The target is a YopX family protein from Fusobacterium, possibly a single domain of it. Its site spans several strands, their neighbouring loops and a bit of helix, mixing acidic and hydrophobic side chains. The binder is a 125-residue nanobody.

Target sequence: MKYRVWDKVKRRFADNIVLDKDGDLIEFYQGTSDWTYLTPGECVDRYLISMCSLCKDEREQYIYEGDLVRIDSERPLYTVTYEEGKFLLQNDENAVLHDLFEFYPFQLKKVGNIYQN

Starting nanobody: QVQLVESGGGSVQAGGSLRLSCAASGYTSGLFTLGWFRQAPGKEREGVAALNRITGNTYYADSVKGRFTVSLDNAKNTVYLQMNSLKPEDTALYYCAATGIVPTNRLNPEAYRYWGQGTQVTVSA

Here is the predicted structure of the unmutated complex.
Amino acid sequence: MKYRVWDKVKRRFADNIVLDKDGDLIEFYQGTSDWTYLTPGECVDRYLISMCSLCKDEREQYIYEGDLVRIDSERPLYTVTYEEGKFLLQNDENAVLHDLFEFYPFQLKKVGNIYQN
Amino acid sequence: QVQLVESGGGSVQAGGSLRLSCAASGYTSGLFTLGWFRQAPGKEREGVAALNRITGNTYYADSVKGRFTVSLDNAKNTVYLQMNSLKPEDTALYYCAATGIVPTNRLNPEAYRYWGQGTQVTVSA
């Protein structure tokens, strides 16, 4: 399972937060082997999980839940969403949905994400 | 999967207050926009309030600005709508909704993927 963790406080993707096998968050202290489980409040108040689709865009970059992409260099932006085990592309103005897996990497351009905008 | 359950509806006289709650369960990490909508008999569903879960920013329909407040309790996974100075025209079935995007129009019901069953609010003159 591949993912990223958004830190709402530091406004960056964390490099020291991991999921254990049961889905609980663990914080590692940088430069040490020390770690601790985060409390439920810490998990929901500070961190957001961004799942990797394992699909790549035209630049061979992995596409994650919450990324903003364009299809075939057209103007509409789509948000990558994760629903019931599927990665979808949803336009931000209406209910138009595409299955992310219907596209080849050369058709997809990652242009940002909803966390950093 | 994702479930949204509203509560707190009821009857109140004009000028009164009510607080609606929406408990969210299931996979909620990817729900970045939370909203309240309402539908009066014979009318289309309209957006009332929305909250961006990433930034905490809130948005309101003009008809409720200054009277209604949307908030989130992350620890309880619960969204609230505090409704003050209620008017008969606020009478409607109120719905909680959520989506995994940040919509251009945050009060557009078509951008929302998950919906509760609704809770009735009735305001007597």

All structures and binding effects here are computed estimates that await testing in the lab. Numbering runs sequentially along each chain, without an antibody scheme. Each variant mutates the nanobody and is compared with the running best, initially the starting design.

Q: What happens when Ile54Val and Gly56Asp in CDR2 join Thr104Arg and Ala111Ser in CDR3?

A: Ile54 rests against target Ile114 and Tyr115, while Gly56 has no steady partner. Thr104 hydrogen-bonds to target Asp92, and the Ala111 backbone to target Gln90. The combination is expected to enhance affinity and becomes the running best.

Val54 now meets target Leu48 and Tyr115, and Asp56 forms a salt bridge with target Lys8. Arg104 keeps a backbone hydrogen bond to target Asp92, which Ser111 also engages. The added polar pairings may help, though this variant cannot separate the mutations.

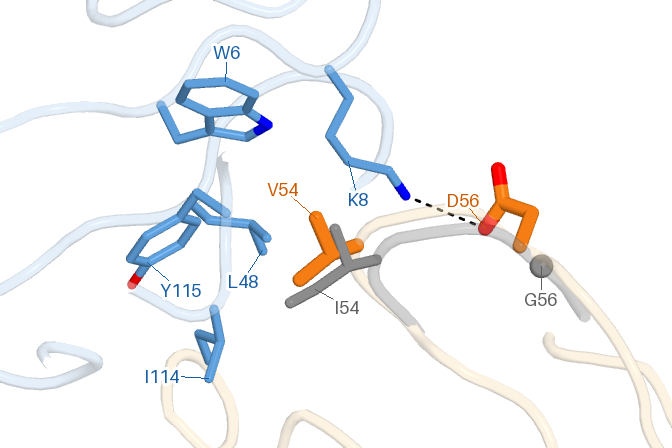
Ile54Val and Gly56Asp near target Lys8, Leu48 and Tyr115, with old side chains gray, new ones orange and target residues blue. Only one of the repeated predictions is pictured each time, with dashes for its possible hydrogen bonds; some don't hold up in repeat predictions, and the text doesn't count them.

Q: How does Val54Tyr fare?

A: Val54 nestles against target Leu48 and Tyr115. Tyrosine is expected to reduce affinity sharply, and no reliable binding pose emerges. Its ring is probably too bulky for this hydrophobic spot.

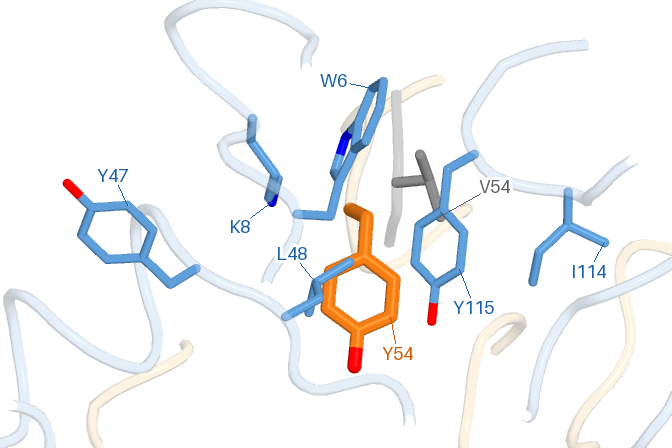
Val54Tyr, overlaid on the earlier pose, near target Leu48, Ile114 and Tyr115.

Q: What does Pro103Asn do in CDR3?

A: Pro103 only grazes target Asp92. A large reduction in affinity is expected, with the nanobody's placement left uncertain. So faint a contact explains little, but proline's ring restricts the backbone and may hold the loop in shape.

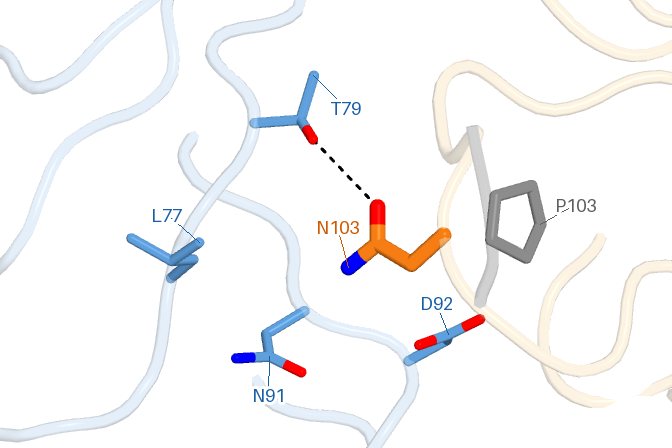
Pro103Asn near target Thr79, Asn91 and Asp92.

Q: What about Val54Ile with Ile101Leu?

A: Val54 touches target Leu48 and Tyr115, while Ile101 in CDR3 lies against target Thr79, Gln90 and Asp92. The pair is expected to reduce affinity greatly and yields no dependable pose. The starting design already accommodated Ile54, so suspicion leans toward leucine's different branching, though neither mutation is tested alone.

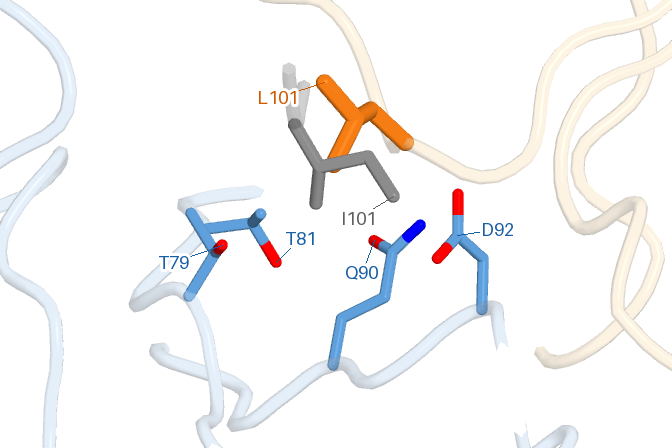
Ile101Leu near target Thr79, Gln90 and Asp92.

Q: How do Ile101Tyr and Pro103Lys affect binding?

A: Ile101 sits on target Thr79, Gln90 and Asp92, and Pro103 brushes that same aspartate. Expected affinity falls steeply, and the complex cannot be modelled with confidence. Crowding by tyrosine, a loop loosened by losing proline, or both could be responsible.

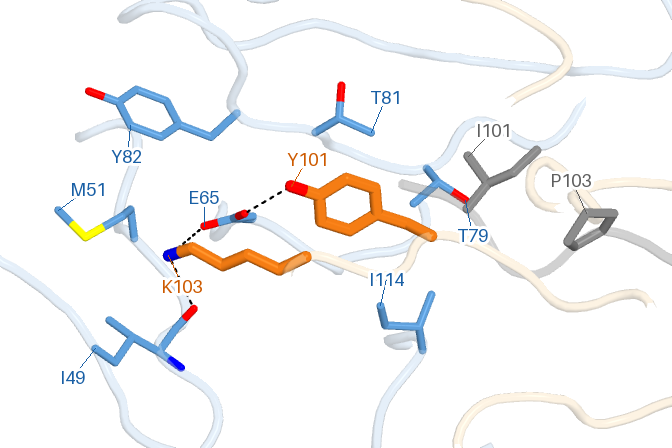
Ile101Tyr and Pro103Lys with target Glu65, Thr79, Thr81 and Ile114.

Q: What follows from combining Tyr27Lys and Ser29Thr in CDR1 with Asp56Tyr and Pro103Gly?

A: Tyr27 touches and hydrogen-bonds to target Glu65, and Ser29 bonds to the backbone of target Ile49. Asp56 pairs with target Lys8, while Pro103 skims target Asp92. The set is expected to reduce affinity substantially, leaving no trustworthy pose. With all three CDRs altered, the cause cannot be pinned down here.

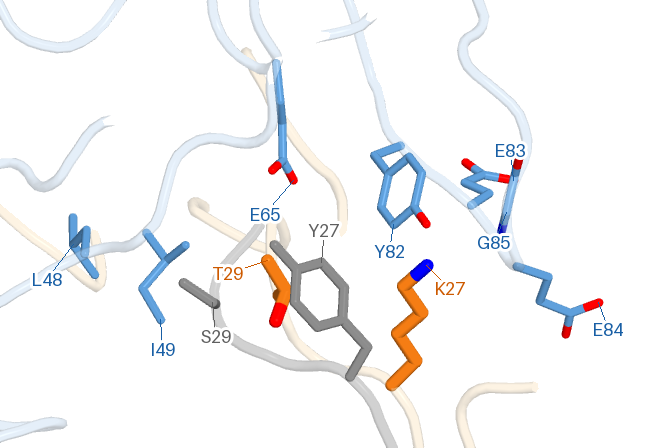
Tyr27Lys and Ser29Thr, overlaid on the earlier pose, near target Ile49, Glu65 and Tyr82.

Q: What is the effect of Asp56Gly?

A: Asp56 makes the salt bridge to target Lys8. Restoring the original glycine is expected to reduce affinity markedly, and the nanobody finds no convincing position. Glycine has no side chain to offer the lysine, which suggests that the charge pair contributed to the first variant's gain.

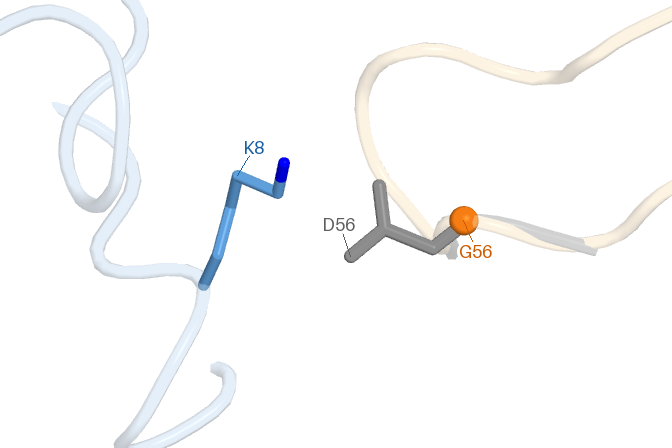
Asp56Gly, overlaid on the earlier pose, beside target Lys8.

Q: And Pro103Gly by itself?

A: Pro103 has just its glancing contact with target Asp92. The expected result is a major reduction in affinity, without a credible pose. Glycine cannot be too big, so this supports the idea that proline's rigidity matters.

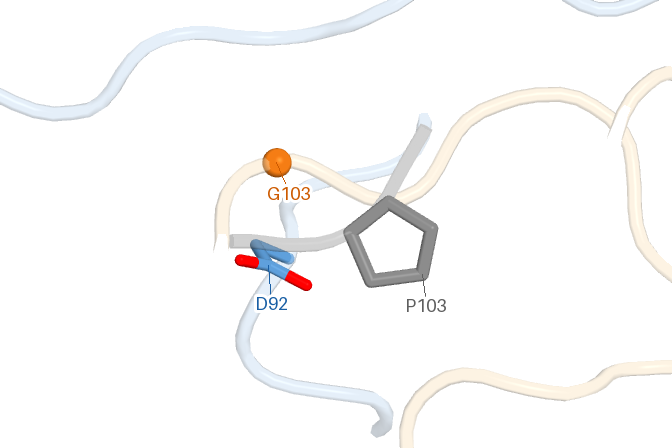
Pro103Gly, overlaid on the earlier pose, beside target Asp92.

Q: Where do Gly30Tyr, Ile101Thr, Pro103Lys and Arg113Asp lead?

A: Gly30 in CDR1 hardly reaches target Glu65, and Pro103 hardly reaches target Asp92. Ile101 contacts target Thr79, Gln90 and Asp92, while Arg113 in CDR3 forms a salt bridge with target Glu83 and leans on Gln90. Together the mutations are expected to reduce affinity severely, and the binding mode is unresolved. Aspartate would plausibly repel target Glu83, but losing the proline might be enough by itself.

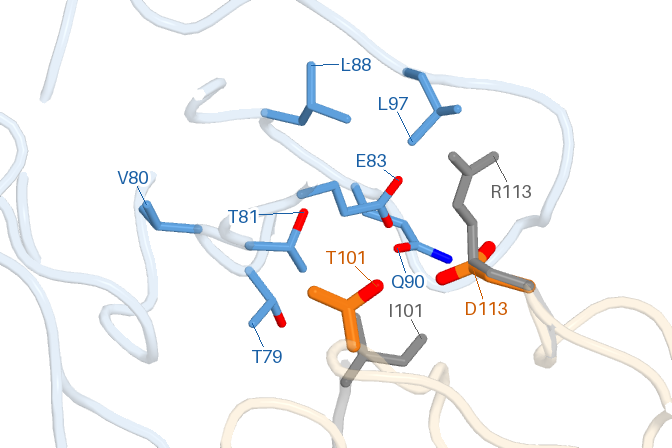
Ile101Thr and Arg113Asp, overlaid on the earlier pose, near target Thr79, Glu83 and Gln90.

Q: How does Pro103Arg compare?

A: Pro103 sits at the fringe of target Asp92, an acid that arginine could in principle pair with. Affinity is expected to drop heavily, and no firm pose appears. Polar, tiny and positive replacements have each fared badly alone, pointing to backbone shape as the likely requirement.

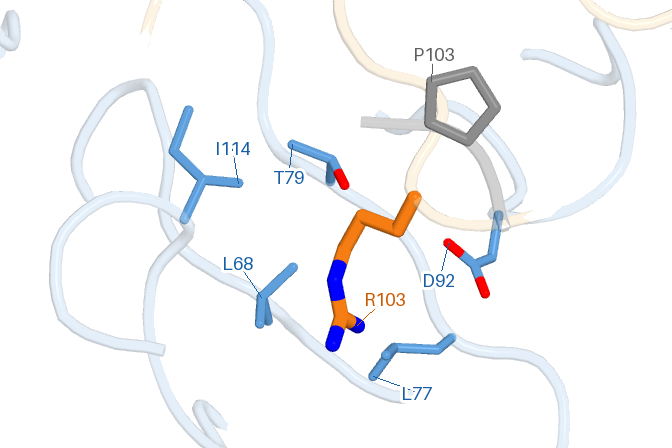
Pro103Arg near target Leu77, Thr79 and Asp92.

Q: What comes of Phe32Tyr in CDR1 with Asn108Arg in CDR3?

A: Phe32 lies against target Ile114 and Tyr115, and Asn108 has no consistent contact in the running best. This pair is expected to enhance affinity, so both mutations carry forward.

Tyr32 stays against target Ile114, reaches Glu65, and hydrogen-bonds to both Glu65 and Tyr115. Arg108 gains a salt bridge and a hydrogen bond to the backbone at target Asp92. Elsewhere, Val54 picks up target Ile114, while Ser29 loses its bond to target Ile49. A hydroxyl added to the ring and a positive charge beside an acidic loop are both plausible contributors.

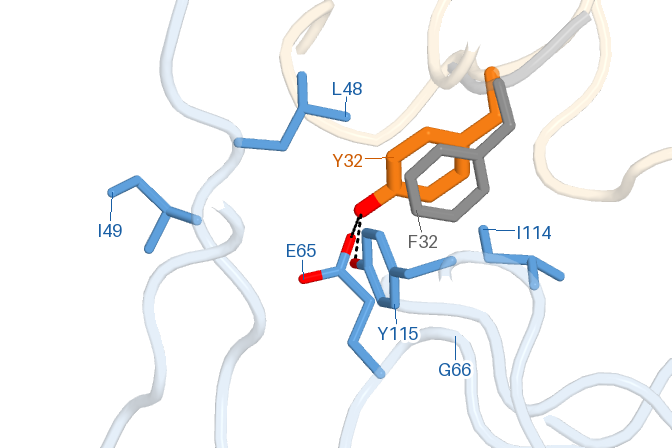
Phe32Tyr near target Glu65, Ile114 and Tyr115.

Q: What does Gly100Arg do in CDR3?

A: Gly100 makes only marginal contact with target Thr79 and Thr81. Arginine is expected to enhance affinity, giving a new running best.

Arg100 stretches along target Thr81 and Glu83, forming a salt bridge with the glutamate. It probably helps by covering unused surface while supplying a complementary charge. Other contacts shift too: Tyr27 reaches target Glu84, Thr99 bonds to target Gln90, and Arg108 loses its bond to the backbone of target Asp92.

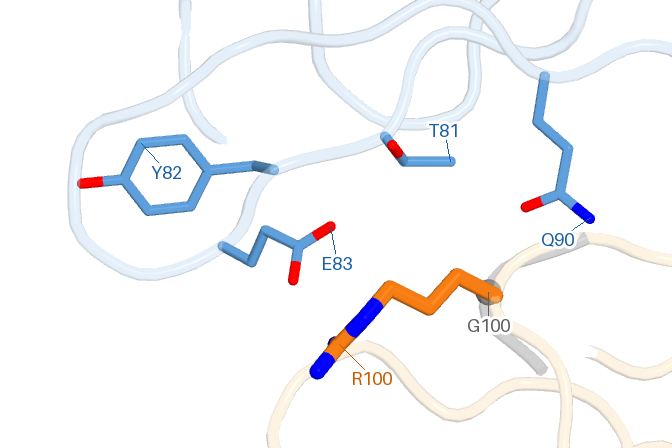
Gly100Arg near target Thr81, Glu83 and Gln90.

Q: What happens with Arg53Tyr and Val54Pro in CDR2?

A: The Arg53 backbone hydrogen-bonds to target Lys8, and Val54 fits against target Leu48, Ile114 and Tyr115. The two are expected to reduce affinity considerably.

Yet Pro54 keeps the same partners, and Tyr53 retains the backbone bond while adding contacts with target Val44 and Leu48. Farther away, Tyr32 loses its hydrogen bond to target Tyr115, Tyr27 leaves target Tyr82, and Gln1 releases target Glu84. The nanobody may be seated differently, but the local contacts do not explain the drop.

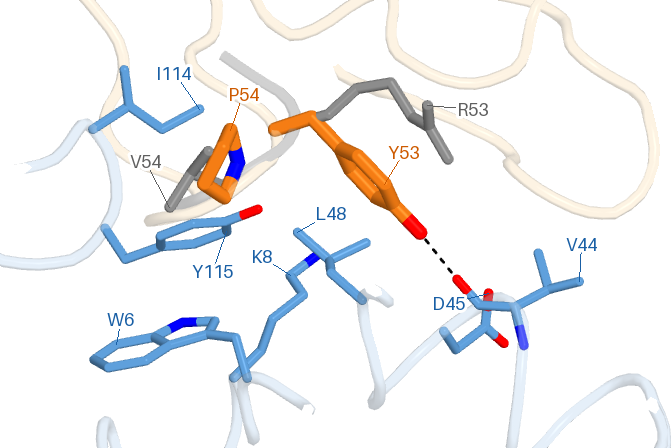
Arg53Tyr and Val54Pro near target Lys8, Val44, Leu48 and Tyr115.

Q: How do Asn105Asp and Arg106Leu in CDR3 play out?

A: Neither Asn105 nor Arg106 touches the target steadily. An enhancement in affinity is expected, and this variant takes over as the running best.

The new residues make no steady contact either. However, Arg108 settles against target Glu93 and Arg113 bonds to target Thr81, while Thr99 lets go of target Gln90. An indirect effect on loop shape is possible, though the contacts offer no clear explanation.

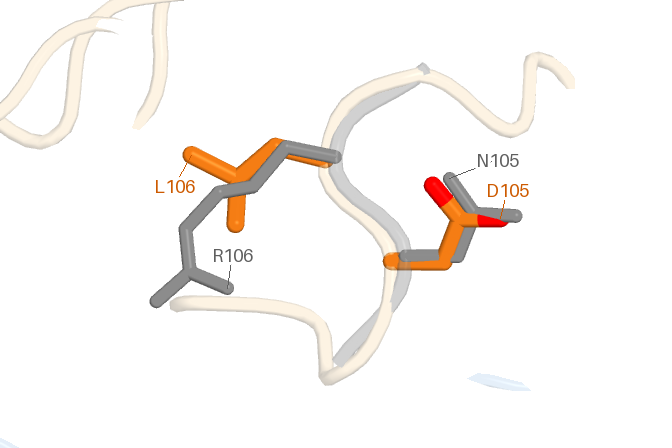
Asn105Asp and Arg106Leu, with no target residue close enough to draw.

Q: What about Asp56Glu with Arg100Gln?

A: Asp56 forms its salt bridge with target Lys8, while Arg100 lies along target Thr81 and pairs with Glu83. These mutations are expected to reduce affinity by a wide margin.

Glu56 preserves the bridge, whereas Gln100 stays on target Thr81 but offers Glu83 only a hydrogen bond. Bonds from Arg53 to target Lys8, Arg108 to target Glu93 and Glu110 to target Ala95 disappear. The lost positive charge may matter, as may the longer reach of Glu56.

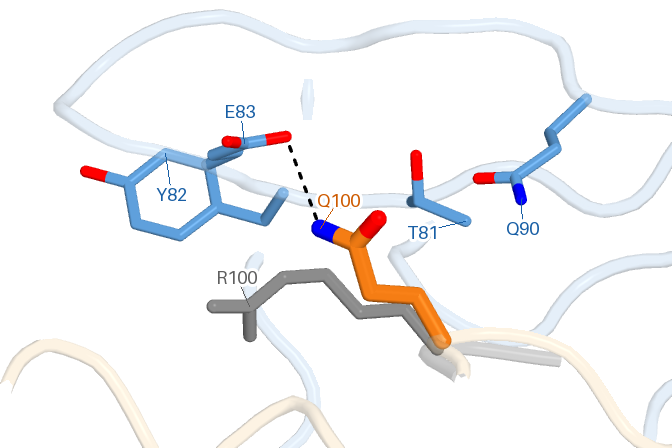
Arg100Gln near target Thr81, Glu83 and Gln90.

The overall best design carries Phe32Tyr, Ile54Val, Gly56Asp, Gly100Arg, Thr104Arg, Asn105Asp, Arg106Leu, Asn108Arg and Ala111Ser. It is expected to enhance affinity greatly over the start, and its interface is predicted with confidence.

Final nanobody: QVQLVESGGGSVQAGGSLRLSCAASGYTSGLYTLGWFRQAPGKEREGVAALNRVTDNTYYADSVKGRFTVSLDNAKNTVYLQMNSLKPEDTALYYCAATRIVPRDLLRPESYRYWGQGTQVTVSA

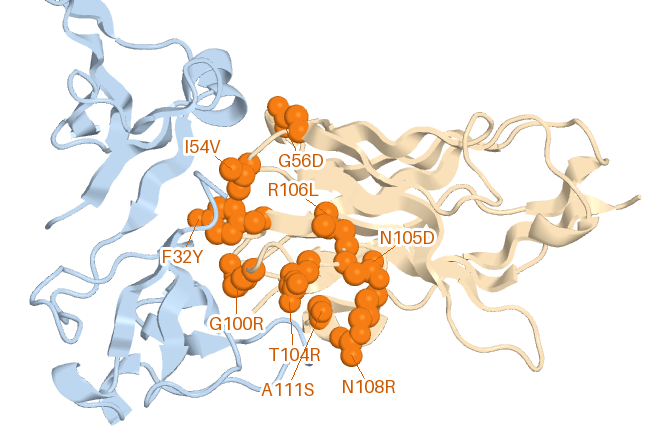
The whole final complex, with the target pale blue, the nanobody pale orange and side chains that differ from the start as orange spheres.

For this target, the predictions favor matching charges around a snug hydrophobic patch. The nanobody's Arg100 and Arg113 pair with target Glu83, and Asp56 pairs with target Lys8. Arg104, Arg108 and Ser111 hold the target loop at Asp92 and Glu93, largely through hydrogen bonds involving backbone atoms. Compact Val54 suits the patch formed by target Leu48, Ile114 and Tyr115, with Tyr32 adding a ring and hydrogen bonds at its edge. Tyr27 covers target Tyr82 to Glu84, and Ile101 rests on target Thr79 and Gln90.

The predictions argue against tyrosine at nanobody position 54, removing the acid at 56, or replacing Pro103, however little it touches. Ile101 and the arginines at 100 and 113 also look worth keeping, although their replacements are only tried alongside other mutations.